# Single replacements in a helical minibinder against a TetR-type regulator

A helical histidine, met by both aromatic and acidic side chains of the binder, marks the binding site on this target, a Streptosporangiaceae protein containing a Proteobacteria-type TetR transcriptional regulator C-terminal domain. All structures and binding outcomes here are computed predictions, not experimental measurements.

Target sequence, which may be one domain of the protein: MAVSLREDRTGGSVDHFLALLQDRLPLWLSILHDLSHHIGRGCVSDNLLPIAQAGIDYYVDVQSAALPAFTSPNVTVRFREAIRDNGLGPPTETAPLAAYLAAEQRLGRIRADVDPEASARLLIAGCFHRAYIEMFVGADAGPTRAASAVEIVRELRLEPVTSPVA

Starting binder, 63 residues: SSDDDEAFDEAFLREFARWVGGFLAALVEADGGDPELRRLARRVHRNAVRAFRRRLREARRRR

That histidine, target H33, hydrogen bonds to binder D9 and touches binder F8, F12 and L56. From there the binder's two helices extend across a largely nonpolar target surface that includes F17, L18, L21, P26, L29 and F79. Each mutant is compared with the reference, the best-ranked design up to that point, beginning with the starting binder.

## A30D

Binder A30, in helix 1, rests against target R78 and F79, and its backbone hydrogen bonds to R78. If the binder takes on A30D, its engagement with the target is predicted to be severely impaired. The mutant has no reliable modelled pose. Despite the nearby arginine, a carboxylate is probably too large and too costly to desolvate where a methyl group meets F79. A30 stays.

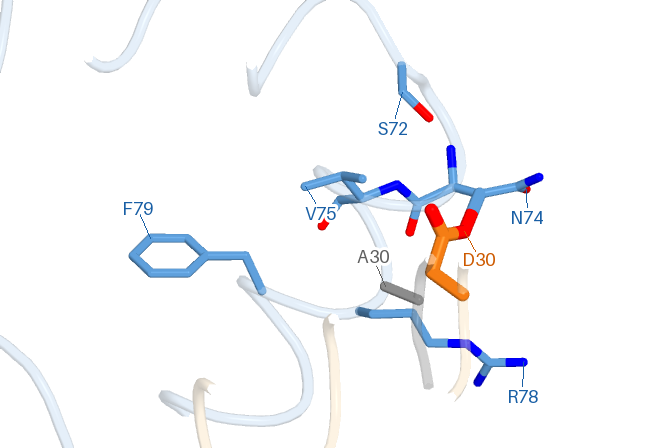
A30D beside target V75, R78 and F79, with the old side chain gray, the new one orange and target residues blue. Each close-up shows one of several predicted models, with close polar atoms joined by dashes; a bond that most other predictions lack is treated as absent in the text.

## R63S

The binder's C-terminal R63 forms a salt bridge with target D34 and lies against target H37, to which it also hydrogen bonds. The binder bearing R63S is predicted to engage the target less tightly than the reference does. Its placement is uncertain, but serine presumably lacks the reach and charge to maintain these interactions. The reference keeps R63.

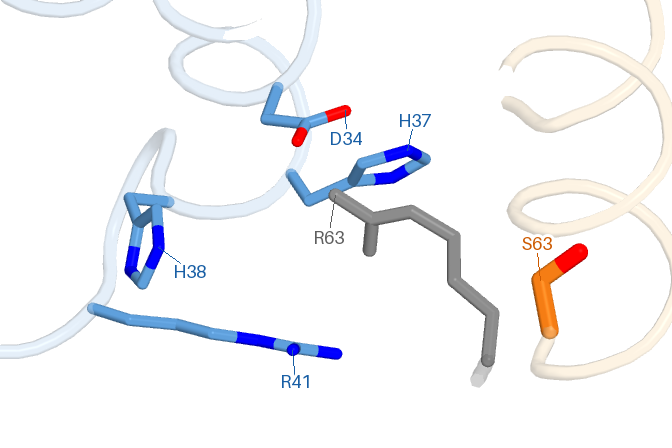
R63S with target D34, H37, H38 and R41.

## F8E

Binder F8, early in helix 1, contacts target H33 and S36. Our calculations indicate that F8E favors complex formation with the target. E8 still touches H33 but leaves S36, and binder A26 loses contact with target I83. Added contacts therefore cannot explain the gain; a hydrated carboxylate may simply suit this polar patch better than a phenyl ring. This mutant becomes the reference.

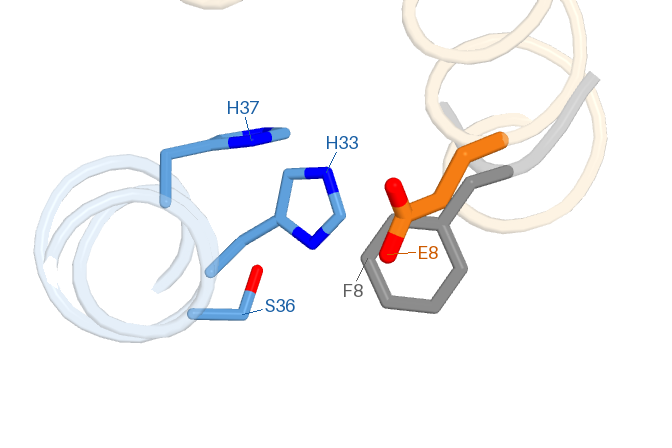
F8E with target H33, S36 and H37.

## D5Y

One turn earlier in helix 1, binder D5 lies against target H37. Following D5Y, predicted binding to the target is reduced. Y5 also touches H37, while elsewhere binder W19 gains contact with target P91 and binder A48 parts from target Q22. A small acid may partner the histidine better than a bulky phenol, although the contacts do not settle this. D5 is retained.

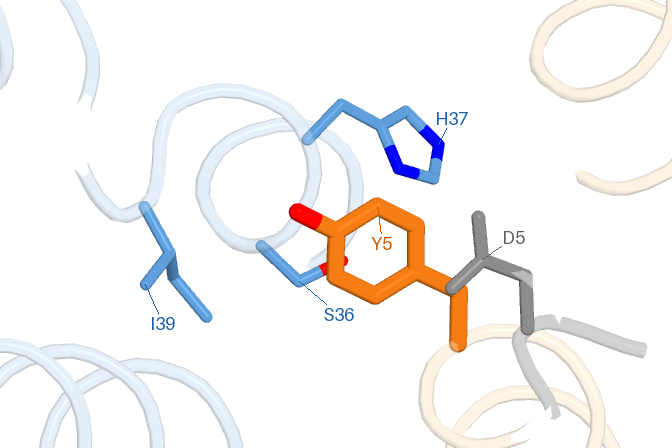
D5Y near target S36, H37 and I39, with the old binder laid onto the new pose.

## L24P

Binder L24 sits within helix 1 and only grazes target L18 and L21. Carrying L24P, the binder is expected to bind far worse than the reference. No dependable bound arrangement emerges. Proline lacks the amide hydrogen needed for helical hydrogen bonding, so it probably distorts the helix that presents much of the binding face. The replacement is dropped.

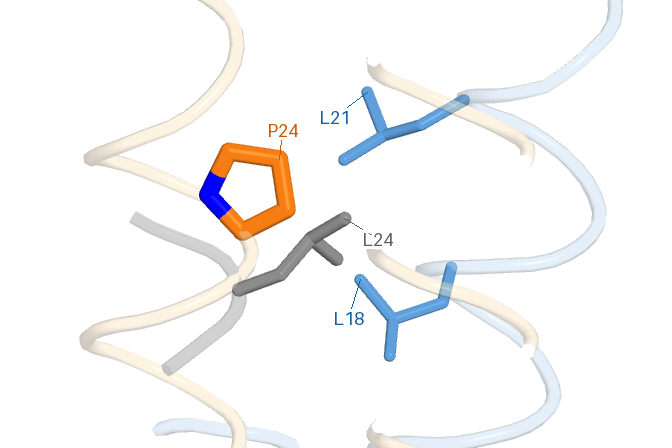
L24P with target L18 and L21.

## R55I

In the current reference, binder R55 of helix 2 leans on target L27. It would seem that R55I leaves computed affinity for the target lower. I55 touches target P26 as well as L27. Binder W19 and A26 gain contacts with target P91 and I83, respectively, while binder F16 and A48 lose theirs with target P26 and Q22. A nonpolar, β-branched side chain may shift the seating of the helices unfavorably. The reference is unchanged.

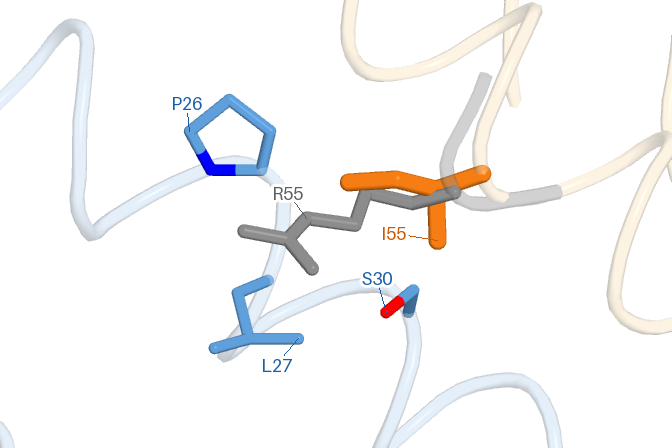
R55I with target P26, L27 and S30.

## R63N

This replacement puts a neutral amide in place of the terminal arginine that pairs with target D34 and hydrogen bonds to target H37. If the binder takes on R63N, its modelled engagement with the target is impaired. N63 hardly reaches either residue, and binder D5 also loses its contact with H37. As with serine, the likely cause is the loss of a long, positively charged side chain. R63 remains.

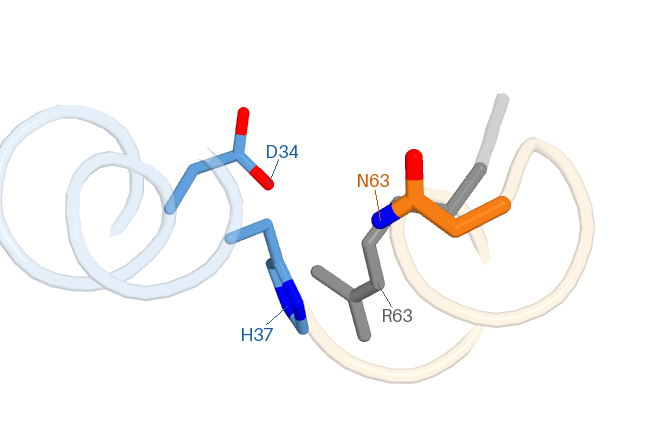
R63N with target D34 and H37.

## D31H

Binder D31, at the end of helix 1, makes only glancing contact with target V14. The binder bearing D31H is predicted to engage the target more tightly than the reference does. H31 settles against target V14 and V75 and hydrogen bonds to the backbone of target A69. Binder W19 gains a hydrogen bond to the target P90 backbone and a contact with P91, and binder A26 meets target I83, although binder A48 leaves target Q22. An imidazole plausibly fits between valines better than a carboxylate while still offering a polar group to the backbone. D31H joins F8E in the reference.

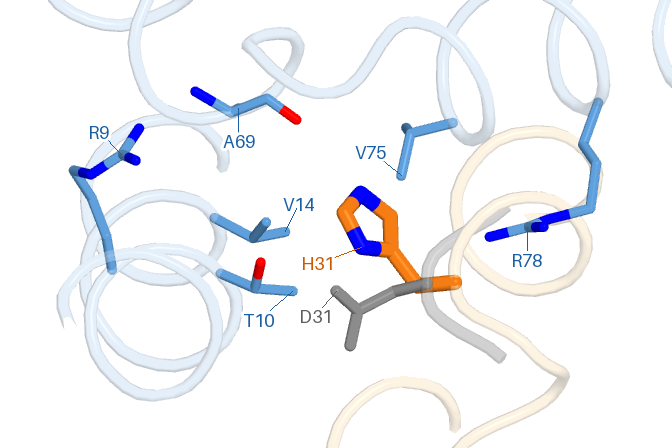
D31H with target V14, A69, V75 and R78.

## R55H

Binder R55 now touches target P26, L27 and S30. Our calculations indicate that R55H favors formation of the complex. H55 keeps the same partners, while binder D5 and D9 gain hydrogen bonds to target H37 and binder W19 reaches target L88. Since isoleucine ranks lower here, albeit in an earlier reference, shortening alone seems insufficient; a flat, polar ring may better match this mixed surface. R55H is carried forward.

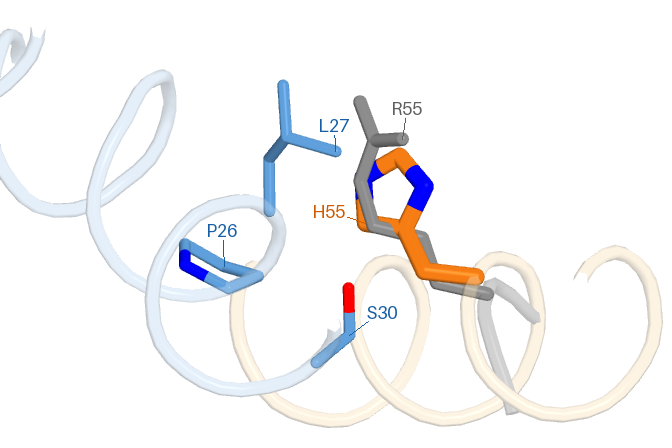
R55H with target P26, L27 and S30.

## E29A

Binder E29, late in helix 1, rests on target A82. Following E29A, predicted binding to the target is essentially unaltered. A29 only brushes target R78 and A82, and binder A30 loses a contact with target V75. The glutamate has no salt bridge across the interface, which may explain why it is dispensable. The reference keeps E29.

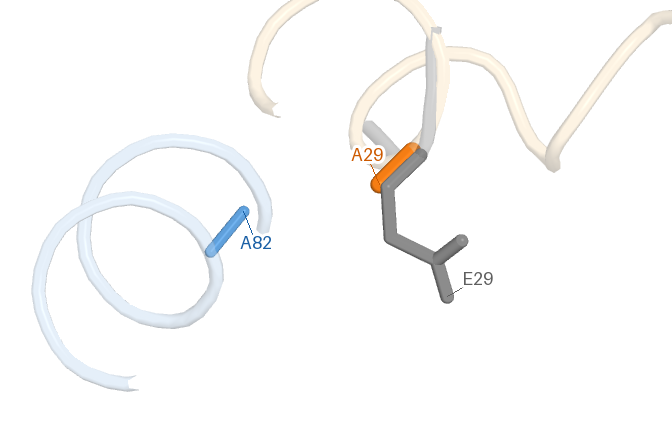
E29A with target A82.

## W19Y

Binder W19 projects from helix 1 onto a target loop, touching L88, P91 and T92 and hydrogen bonding to the P90 backbone. Carrying W19Y, the binder is expected to bind much like the reference. Y19 holds P91 and T92 but gives up L88 and the hydrogen bond, while binder E8 gains a hydrogen bond to target S36. A smaller aromatic ring may suffice, or the distant gain may offset the loss. W19 stays.

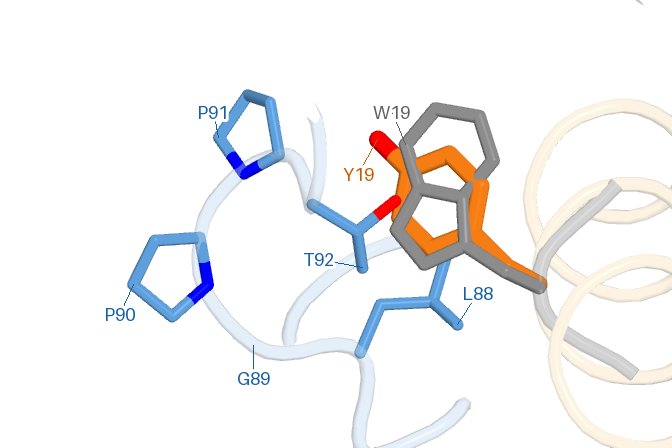
W19Y with the target loop from L88 to T92.

## F52L

Binder F52, in helix 2, covers target P26, L29 and S30. It would seem that F52L leaves computed affinity for the target higher. L52 retains P26 and S30 but not L29. Binder D5 and D9 lose their hydrogen bonds to target H37, and binder F12 loses contact with target P96. These losses do not explain the improvement, though leucine may fit against the target helix with less crowding. This mutant becomes the reference.

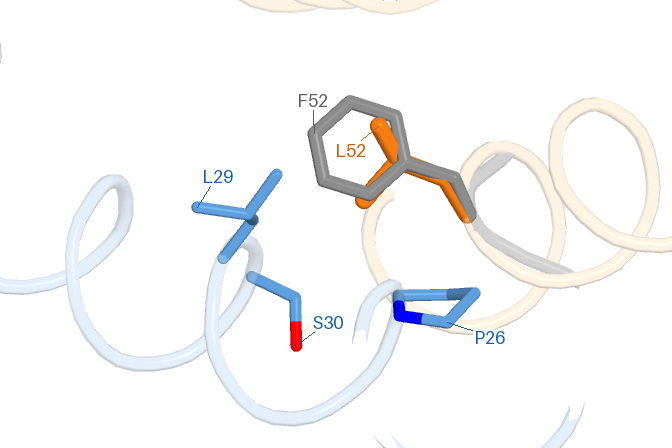
F52L with target P26, L29 and S30.

## L13A

Binder L13, in helix 1, has no consistent contact with the target. If the binder takes on L13A, its engagement is predicted to be roughly preserved. A13 likewise stays clear of the target. Binder D5 and D9 regain hydrogen bonds to target H37, and binder W19 loses one to the backbone of target G89. Alanine probably maintains the helix at a position outside the interface. The replacement is not adopted.

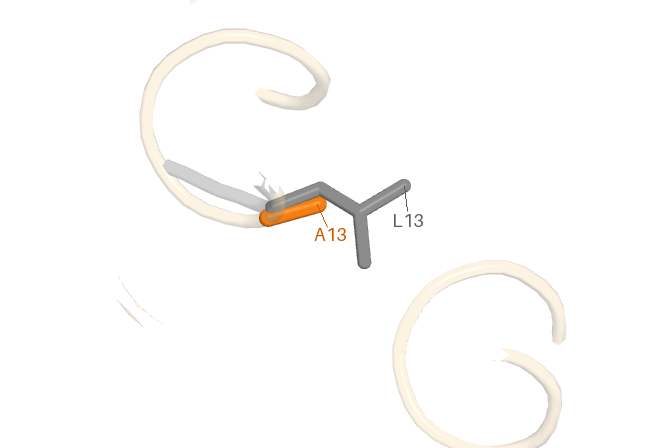
L13A, with no target residue close enough to be drawn.

## F23L

Binder F23 extends from helix 1 into a nonpolar patch formed by target F17, L21 and F79. The binder bearing F23L is predicted to engage the target about as tightly as the reference does. L23 keeps only F79, and binder W19 loses its hydrogen bond to the target G89 backbone. Neighboring binder residues may cover the patch well enough without the ring. F23 is retained.

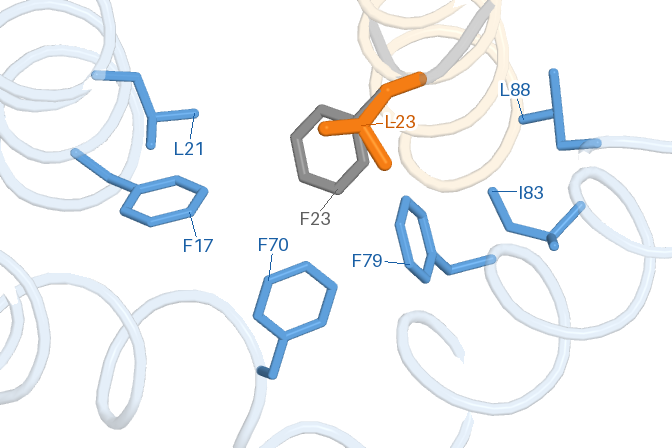
F23L with target F17, L21, F70, F79, I83 and L88.

## F23A

Alanine cuts the same binder side chain, which touches target F17, L21 and F79, back to a methyl group. Our calculations indicate that F23A is approximately neutral toward complex formation. A23 makes only marginal contact with target F79, I83 and L88, and no new contact accounts for the tolerance. Together with the leucine mutant, this suggests that F23 contributes less than its position implies. The reference again stands.

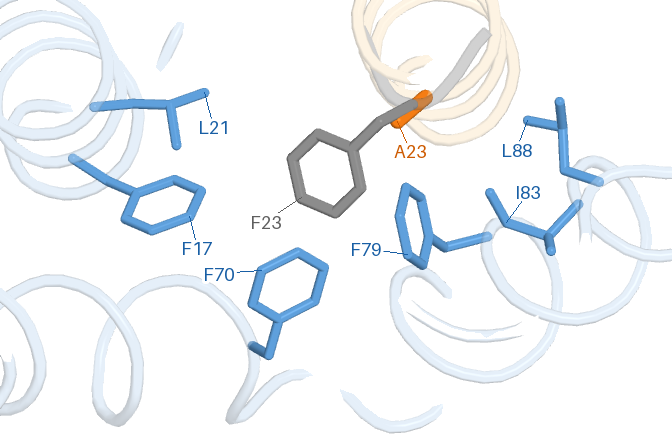
F23A with target F17, L21, F70, F79, I83 and L88.

## L40A

Binder L40, early in helix 2, lies against target D15 and L18. Following L40A, modelled binding to the target is about the same. A40 just skims L18, so the leucine's packing appears to add little. L40 stays in the reference.

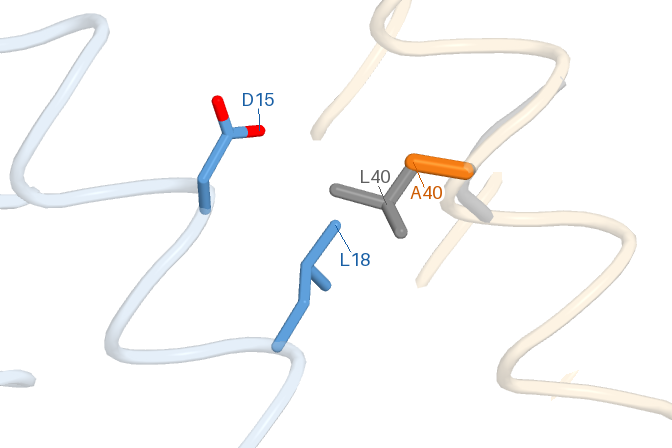
L40A with target D15 and L18.

## F8E/D31H/F52L/R55H

The best-ranked design of the series carries F8E/D31H/F52L/R55H. It is predicted to bind far better than the starting binder, and its interface is modelled with confidence.

Final sequence: SSDDDEAEDEAFLREFARWVGGFLAALVEAHGGDPELRRLARRVHRNAVRALRRHLREARRRR

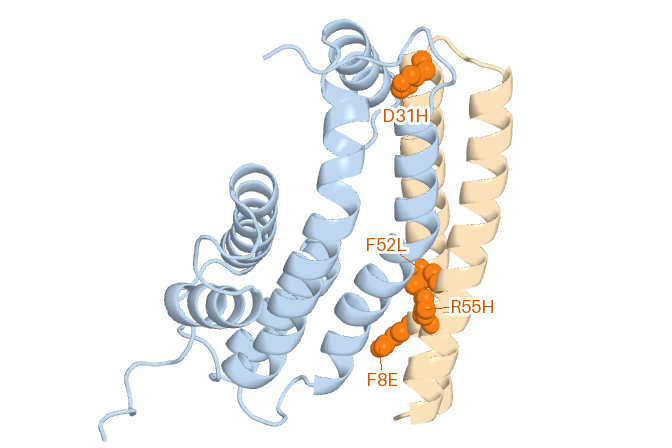
The whole final complex, with the target pale blue, the binder pale orange and side chains that differ from the start as orange spheres.

The predictions favor two intact binder helices with a nonpolar center and polar ends. Binder F12 and F16 cover target L29, A26 and L27 meet target F79, and V44 rests on target L18. Binder D9 and N47 hydrogen bond to target H33 and Q22, respectively. None of these positions is varied, so their importance is inferred from contacts alone.

Among the varied binder positions, the predictions favor a small residue at 30 against target R78 and F79, histidine at 31 beside target V14 and V75, and a long cation at 63 for target D34 and H37. Near target P26 and S30, they prefer leucine at binder position 52 and histidine at 55. Acidic side chains at binder positions 5 and 8 suit the target's histidines, and either tryptophan or tyrosine at 19 serves the target loop. Binder positions 13, 23, 29 and 40 each tolerate alanine, though only single replacements are examined. The predictions argue against proline within helix 1, aspartate at 30, isoleucine at 55, aromatic rings at 5 and 8, and short neutral side chains at 63.